User: The target is a CheW-like domain-containing protein from Pseudomonadota.

Target sequence: MLFLVFQLDAERYALDAATVTAVLPRVELRRLPQAHAAVAGVFDYRGEVVPVIDLCALALQRPARDAMSTRIVLADYLDRSGGARRLGLLAERVVDTVRLPEEAFAPSGVDQPQARYLGPVARDAHGLLQRIGVRELLPEAVHDLLFVQAAQA

Starting minibinder sequence: MDKDEILEVIVKGYFRADPLQMDFDPFSLFNIMKKNGELEKIKDIDDLKKVLRKHLSKEIYDEVMGN

Predicted complex (target, then binder):
Amino acid sequence: MLFLVFQLDAERYALDAATVTAVLPRVELRRLPQAHAAVAGVFDYRGEVVPVIDLCALALQRPARDAMSTRIVLADYLDRSGGARRLGLLAERVVDTVRLPEEAFAPSGVDQPQARYLGPVARDAHGLLQRIGVRELLPEAVHDLLFVQAAQA
Amino acid sequence: MDKDEILEVIVKGYFRADPLQMDFDPFSLFNIMKKNGELEKIKDIDDLKKVLRKHLSKEIYDEVMGN
Repeated sequence: MLFLVFQLDAERYALDAATVTAVLPRVELRRLPQAHAAVAGVFDYRGEVVPVIDLCALALQRPARDAMSTRIVLADYLDRSGGARRLGLLAERVVDTVRLPEEAFAPSGVDQPQARYLGPVARDAHGLLQRIGVRELLPEAVHDLLFVQAAQA
Repeated sequence: MDKDEILEVIVKGYFRADPLQMDFDPFSLFNIMKKNGELEKIKDIDDLKKVLRKHLSKEIYDEVMGN
């Protein structure tokens, strides 16, 4: 399997490249009335309004830094109800990929209920990396605000 | 080459290049190649280079491939 690799401070994280539809430079975002501090805003992607989560705000309680390697990763996924959703992930140091079998990932042994988007851990030539679950990034209330209420207009 | 190997080469090439100068993101390019049926025809790196040269200008191709 191919994974897109990014960093939160010194720690490496992996996102399944099969869920990625684009990797974009950091673009200007329209801010939203705040449902969650980690929502960076929305932007227009080819006629579609896409919400963006700042992974630094979510995991580190600080905004992502404006650097050349700070990018927006567009990911498609099926939500818990089977609905197709698209999310932008604003992440630092989006600079690498790694190929690993799924079996290379094992449970971390650490329960973090406040960070359920943190999945199992693998090791490669550069050390540890932790898998990210896109579906788990949004609190249920934020998911409903962004996707359910907009659909029901 | 399998599809993961092809995508990895494209993505790593784009990460070495300046993303603000690119006409396509690496995943959009890969998906165009997939839709065109080109992925099944790429057996090695030389085939991939030929296909990328069709989609990219010489200037961008050289930057992505590290030439």

All structures and outcomes here are computed predictions, untested by experiment. What happens with Val11→Met and Lys12→Thr in the binder?

Reply: The pair is predicted to be damaging. In helix 1, Met11 rests against target Thr97 as valine does, but Thr12 loses lysine's salt bridge to target Asp96. That lost charge pairing is a plausible cause, though neither edit is isolated.

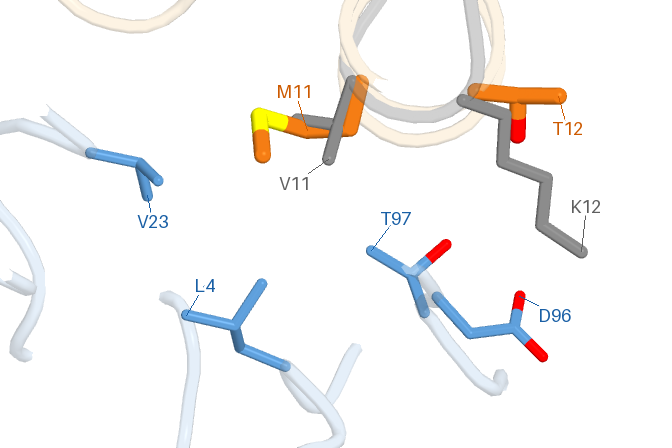
Val11→Met and Lys12→Thr near target Asp96 and Thr97, with old side chains gray, new ones orange and target residues blue. Throughout, dashed lines are the polar contacts of just the one model drawn; some don't hold up in repeat predictions, and the text doesn't count them.

User: What about Phe15→Tyr?

Reply: It is expected to reduce affinity sharply. Phe15, in helix 1, nestles among target Leu4, Arg71, Val94, Val95 and Asp96. The tyrosine design cannot be placed reliably; perhaps its added hydroxyl is costly to bury in this partly hydrophobic site.

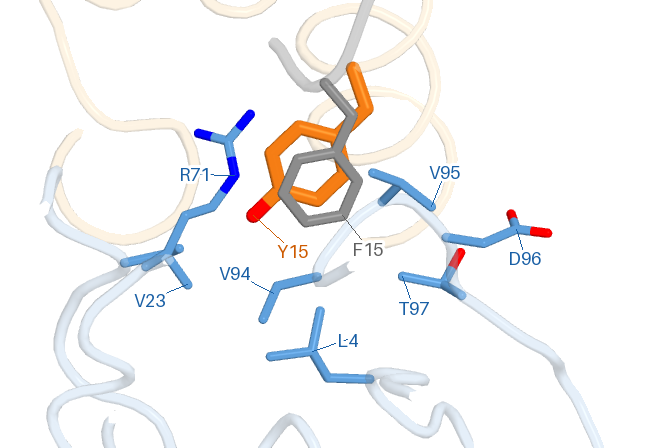
Phe15→Tyr among target Leu4, Arg71 and Val94.

User: And Leu7→Val with Phe27→Leu?

Reply: This is expected to be a much weaker binder. In the reference, still the starting design, Leu7 of helix 1 touches target Leu2, while Phe27 of helix 2 covers target Ala17 and Val20 through Val23. The smaller replacements may fill these sites poorly, but their placement is uncertain.

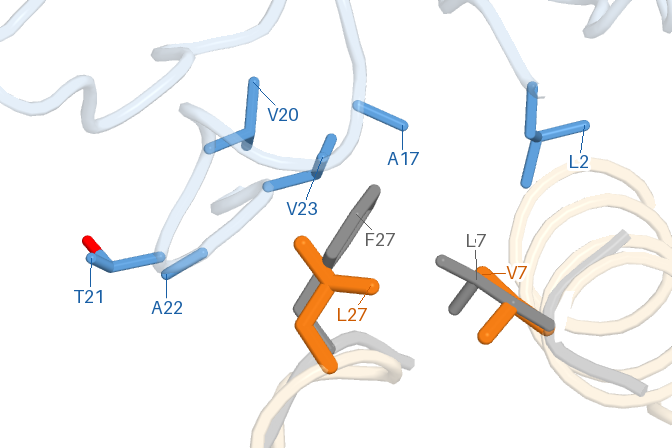
Leu7→Val and Phe27→Leu with target Leu2, Ala17 and Val20 through Val23.

User: How does Phe15→Leu fare?

Reply: It is predicted to be tolerated, without displacing the reference. Leu15 gives up target Leu4 but keeps the ring's other partners, and its backbone hydrogen-bonds to target Arg71. An aromatic ring seems dispensable here.

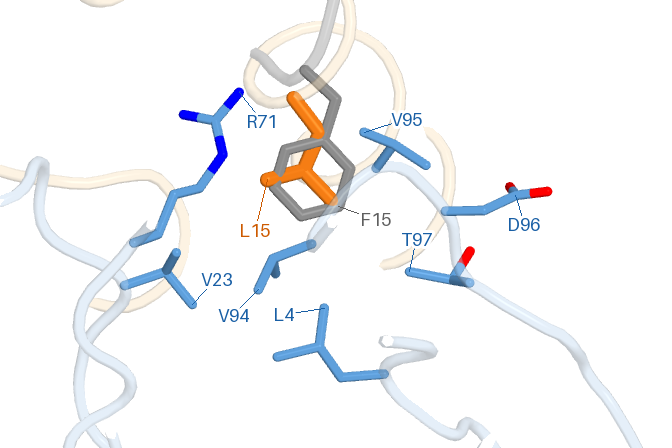
Phe15→Leu beside target Leu4, Arg71 and Val94 through Asp96.

User: What does Lys12→His do?

Reply: The edit is expected to reduce affinity. His12 hydrogen-bonds to target Asp96 and Thr97, but the salt bridge to Asp96 disappears, as does binder Glu8's hydrogen bond to Thr97. Histidine is mostly neutral, so charge probably matters here; a new bridge from binder Asp18 to target Arg71 apparently cannot compensate.

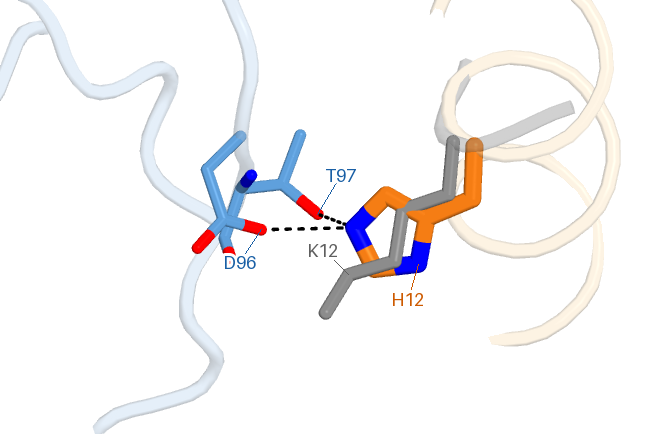
Lys12→His next to target Asp96 and Thr97.

User: What about Leu7→Tyr with Asp18→Pro?

Reply: Together they are predicted to be severely damaging, and no dependable bound structure emerges. Tyrosine may be too bulky where Leu7 meets target Leu2. Binder Asp18 only grazes target Met68, but proline could distort its loop.

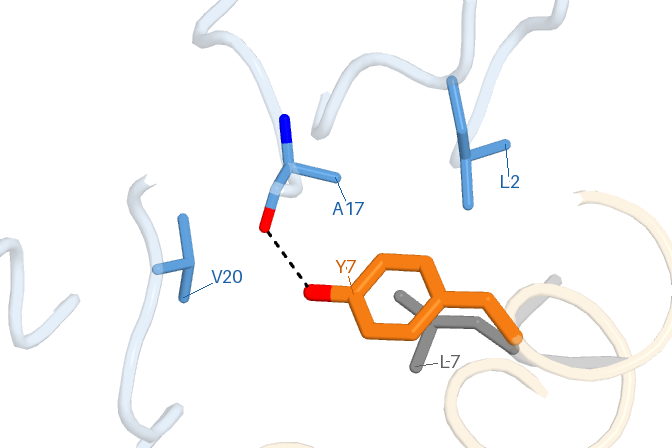
Leu7→Tyr with target Leu2, Ala17 and Val20.

User: And Asp4→Val with Val11→Tyr?

Reply: A far weaker binder is expected. In the reference, these helix 1 residues lie against target Leu2 and Thr97, respectively. A large ring at position 11 might crowd the target strand, but the new design's contacts are too uncertain to tell.

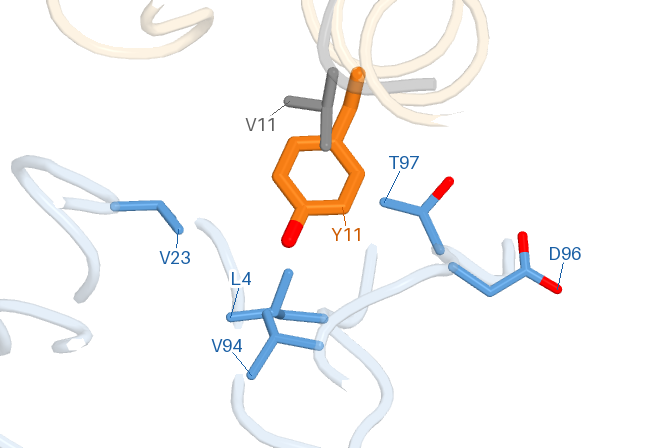
Val11→Tyr near target Leu4, Val94 and Thr97.

User: What if Lys12→Arg accompanies Phe15→Leu?

Reply: The combination is predicted to be tolerated, and the reference stands. Arg12 preserves the salt bridge to target Asp96 and hydrogen-bonds to target Thr97, while Leu15 sits as it does alone. Either long, positive side chain appears to suit position 12.

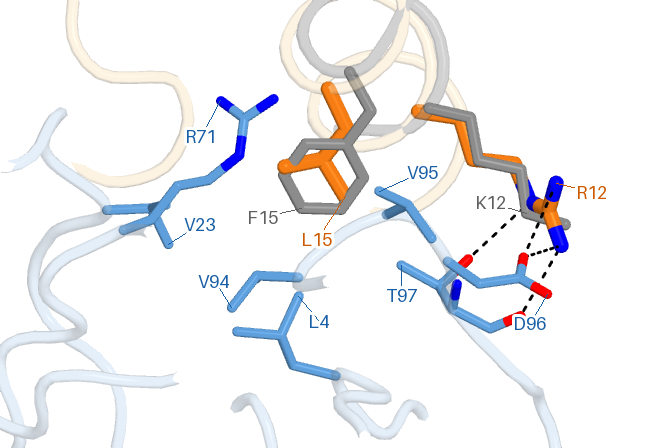
Lys12→Arg and Phe15→Leu with target Arg71, Asp96 and Thr97.

User: How about Glu8→Asp with Ser28→Asp?

Reply: This pair is predicted to be advantageous, and both edits enter the new reference. In helix 2, Asp28 turns serine's hydrogen bond with target Arg46 into a salt bridge. In helix 1, the shorter Asp8 loses its bridge to target Arg99, yet still touches it and target Leu2 and hydrogen-bonds to target Thr97. Binder Lys12 also gains hydrogen bonds to Thr97. The new charge pair may drive the gain, though the edits are not separated.

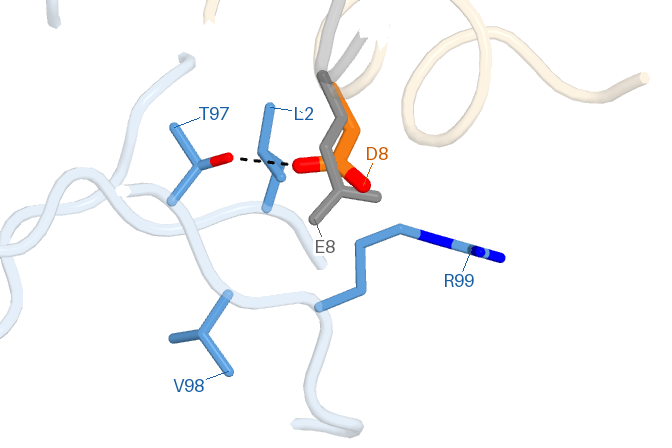
Glu8→Asp beside target Leu2, Thr97 and Arg99.

User: From that reference, what do Phe15→Ser and Asp25→Leu do?

Reply: They are expected to reduce affinity greatly, leaving the binding arrangement unresolved. Small, polar serine probably leaves the site around target Val94 unfilled. In the binder's loop, leucine may also forfeit Asp25's hydrogen bond to the backbone of target Val23.

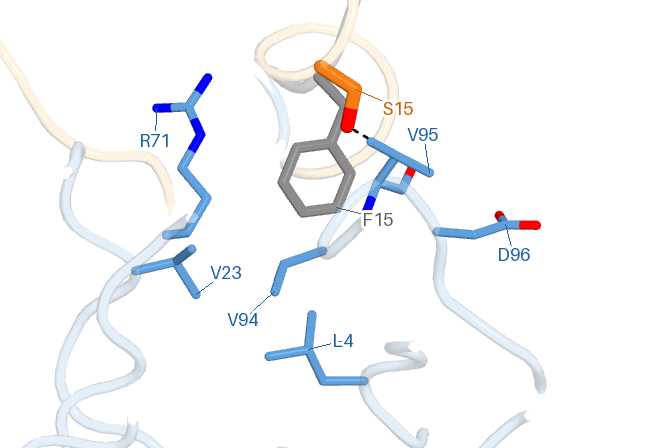
Phe15→Ser among target Val23, Arg71 and Val94.

User: And Asp2→Gln?

Reply: Predicted affinity is essentially unchanged, so Asp2 stays. This loop residue has no lasting target partner, and glutamine merely brushes target Arg99. Binder Asp4 trades contact with target Met1 and Leu2 for a salt bridge to Arg99.

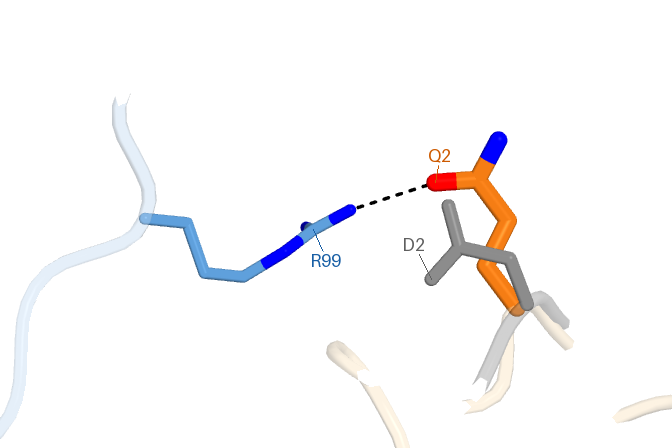
Asp2→Gln near target Arg99.

User: What about Phe15→His with Phe27→Glu?

Reply: The design is expected to be a much weaker binder, with no trustworthy placement. Both phenylalanines cover largely nonpolar patches, around target Val94 and Val20 respectively. Polar replacements would probably shed water there for little return.

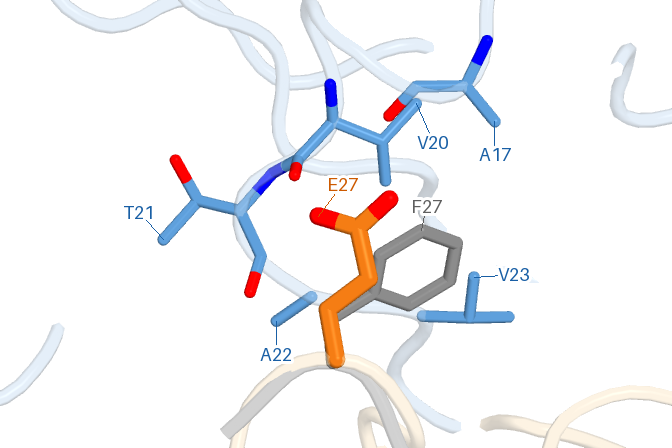
Phe27→Glu, overlaid on the earlier design's pose, with target Ala17 and Val20 through Val23.

User: How do Phe27→Trp and Asp28→Lys fare?

Reply: They are predicted to be damaging. Trp27 still covers target Val20 through Val23 and hydrogen-bonds to the target backbone at Ala17 and Val20. Lys28, however, replaces the salt bridge with a positive charge beside target Arg46, a likely source of repulsion.

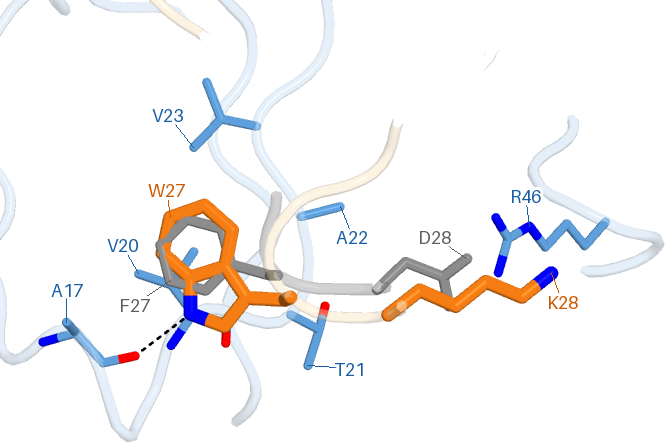
Phe27→Trp and Asp28→Lys with target Ala17, Val20 and Arg46.

User: And Asp4→Tyr with Phe27→Tyr?

Reply: These are predicted to be tolerated, and neither is carried forward. Tyr4 keeps target Leu2 and exchanges target Met1 for Ala18. Tyr27 loses target Ala17 but still lies across Val20 through Val23, suggesting that another aromatic ring can serve here.

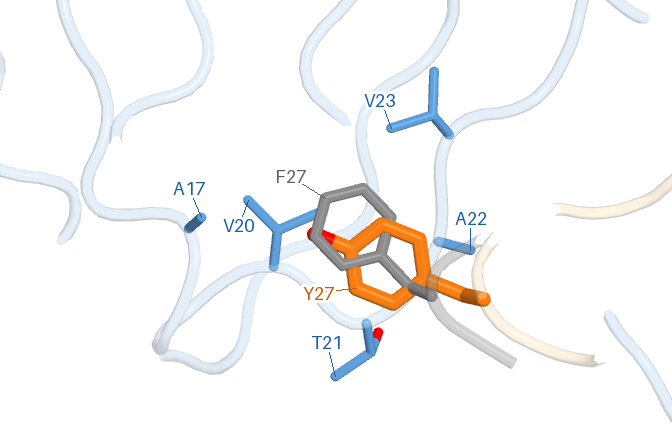
Phe27→Tyr beside target Ala17 and Val20 through Val23.

User: What does Asp28→Lys do alone?

Reply: It is expected to reduce affinity. Attraction to target Arg46 again gives way to like charges, and binder Asp25 loses its hydrogen bond to target Val23. The charge reversal could therefore explain the earlier setback without implicating Trp27.

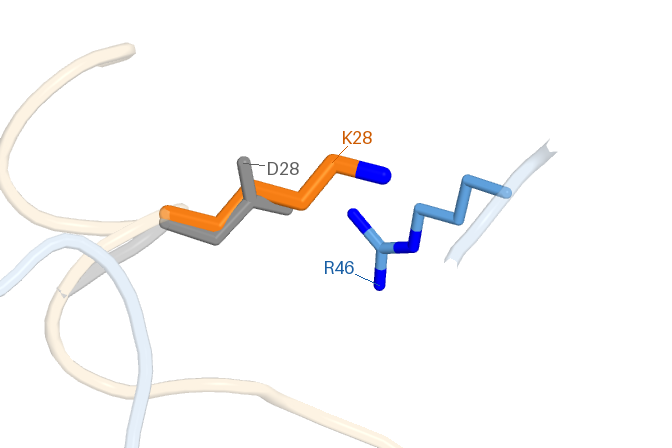
Asp28→Lys next to target Arg46.

User: What about Phe27→Tyr with Asp28→Thr?

Reply: A weaker binder is expected. Tyr27 keeps most of the ring's contacts and hydrogen-bonds to the backbone of target Ala17. Thr28 touches and hydrogen-bonds to target Arg46 but cannot form a salt bridge. Since Tyr27 is tolerated in another pairing, the missing negative charge is the likelier cause.

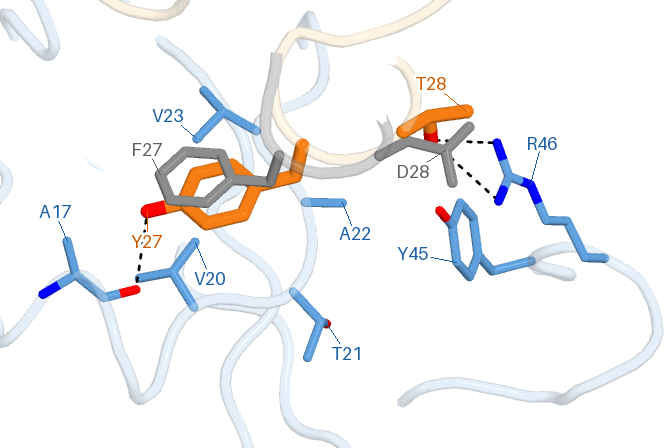
Phe27→Tyr and Asp28→Thr with target Ala17, Val23 and Arg46.

User: And Phe15→Trp?

Reply: This edit is predicted to be highly damaging. Trp15 meets the same target residues as phenylalanine, including Leu4, Val23 and Val94, so the contacts do not explain the loss. The larger ring may simply fit with strain.

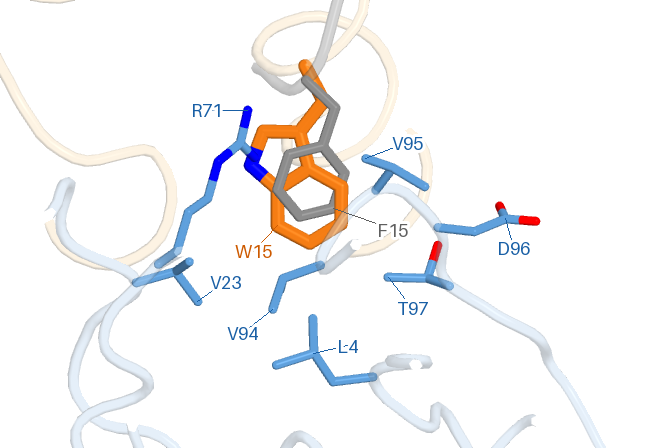
Phe15→Trp among target Leu4, Val23, Arg71 and Val94.

User: How does Phe27→Lys fare?

Reply: It is expected to reduce affinity drastically, and the binder's position becomes uncertain. A flexible, charged chain presumably cannot replace a flat ring over target Ala17 and Val20 through Val23. Leucine and glutamate here also accompany large losses, which points to a preference for aromatics.

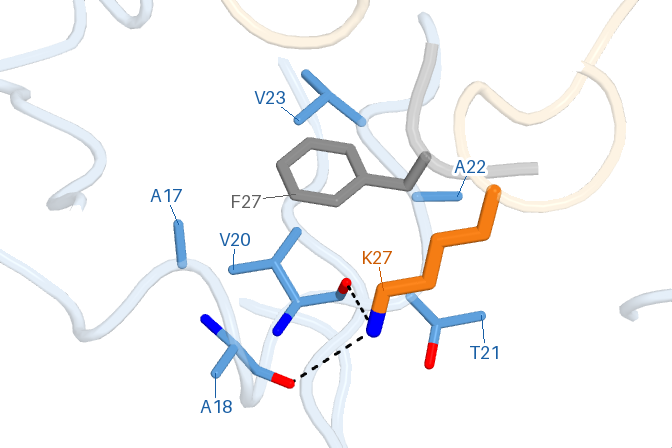
Phe27→Lys near target Ala17 and Val20 through Val23.

User: What does Phe15→Leu do in the current reference?

Reply: Here it is expected to enhance affinity, and this design becomes the reference. Leu15 lets go of target Leu4 and Val23, stays against target Arg71 and Val94 through Asp96, and hydrogen-bonds to Arg71 through its own backbone. The same contacts bring no gain in the starting design, so they do not explain the difference; the benefit seems to depend on Asp8, Asp28 or both.

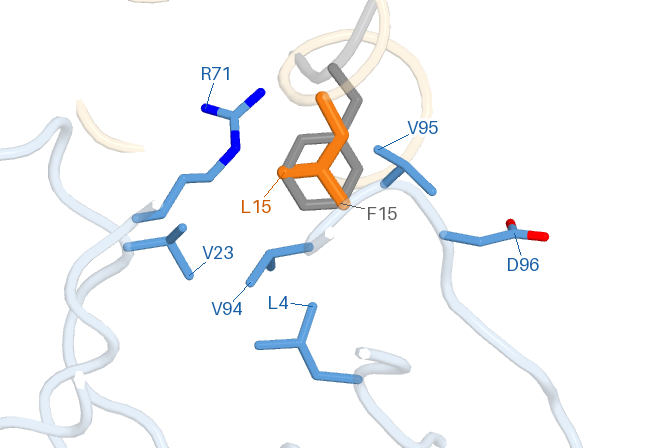
Phe15→Leu with target Arg71 and Val94 through Asp96.

User: Which design is best overall?

Reply: The one carrying Glu8→Asp, Phe15→Leu and Ser28→Asp. It is expected to be a much stronger binder than the start, and its interface is modelled with confidence.

Final sequence: MDKDEILDVIVKGYLRADPLQMDFDPFDLFNIMKKNGELEKIKDIDDLKKVLRKHLSKEIYDEVMGN

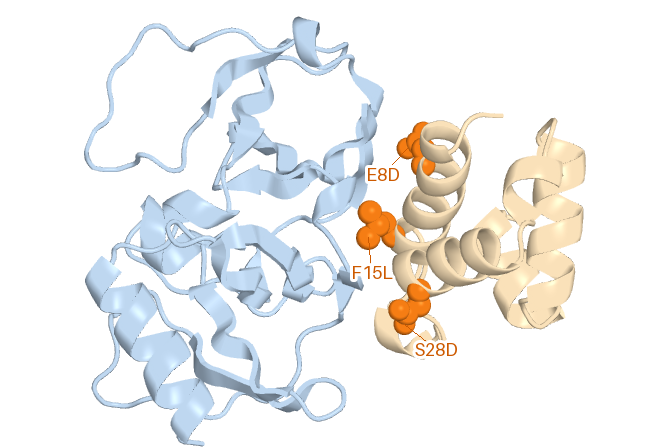
The final complex, with the target pale blue, the binder pale orange and side chains that differ from the start as orange spheres.

User: What does this target want from a binder?

Reply: The predictions favor two hydrophobic anchors and two charge pairs. Binder position 15, against target Arg71 and Val94 through Asp96, suits leucine or phenylalanine, with leucine ahead in the final background. Position 27 prefers an aromatic ring over target Val20 through Val23. Position 12 favors lysine or arginine facing target Asp96, and position 28 favors aspartate facing target Arg46. Binder Leu7, Asp8 and Val11 add contacts around target Leu2 and Thr97, although evidence for them comes only from paired edits.

The predictions argue against tyrosine or tryptophan at 15, a nonaromatic residue at 27, and removing the charge at 12 or 28, or reversing it at 28. Serine and histidine at 15 also look risky, though each appears only alongside another edit.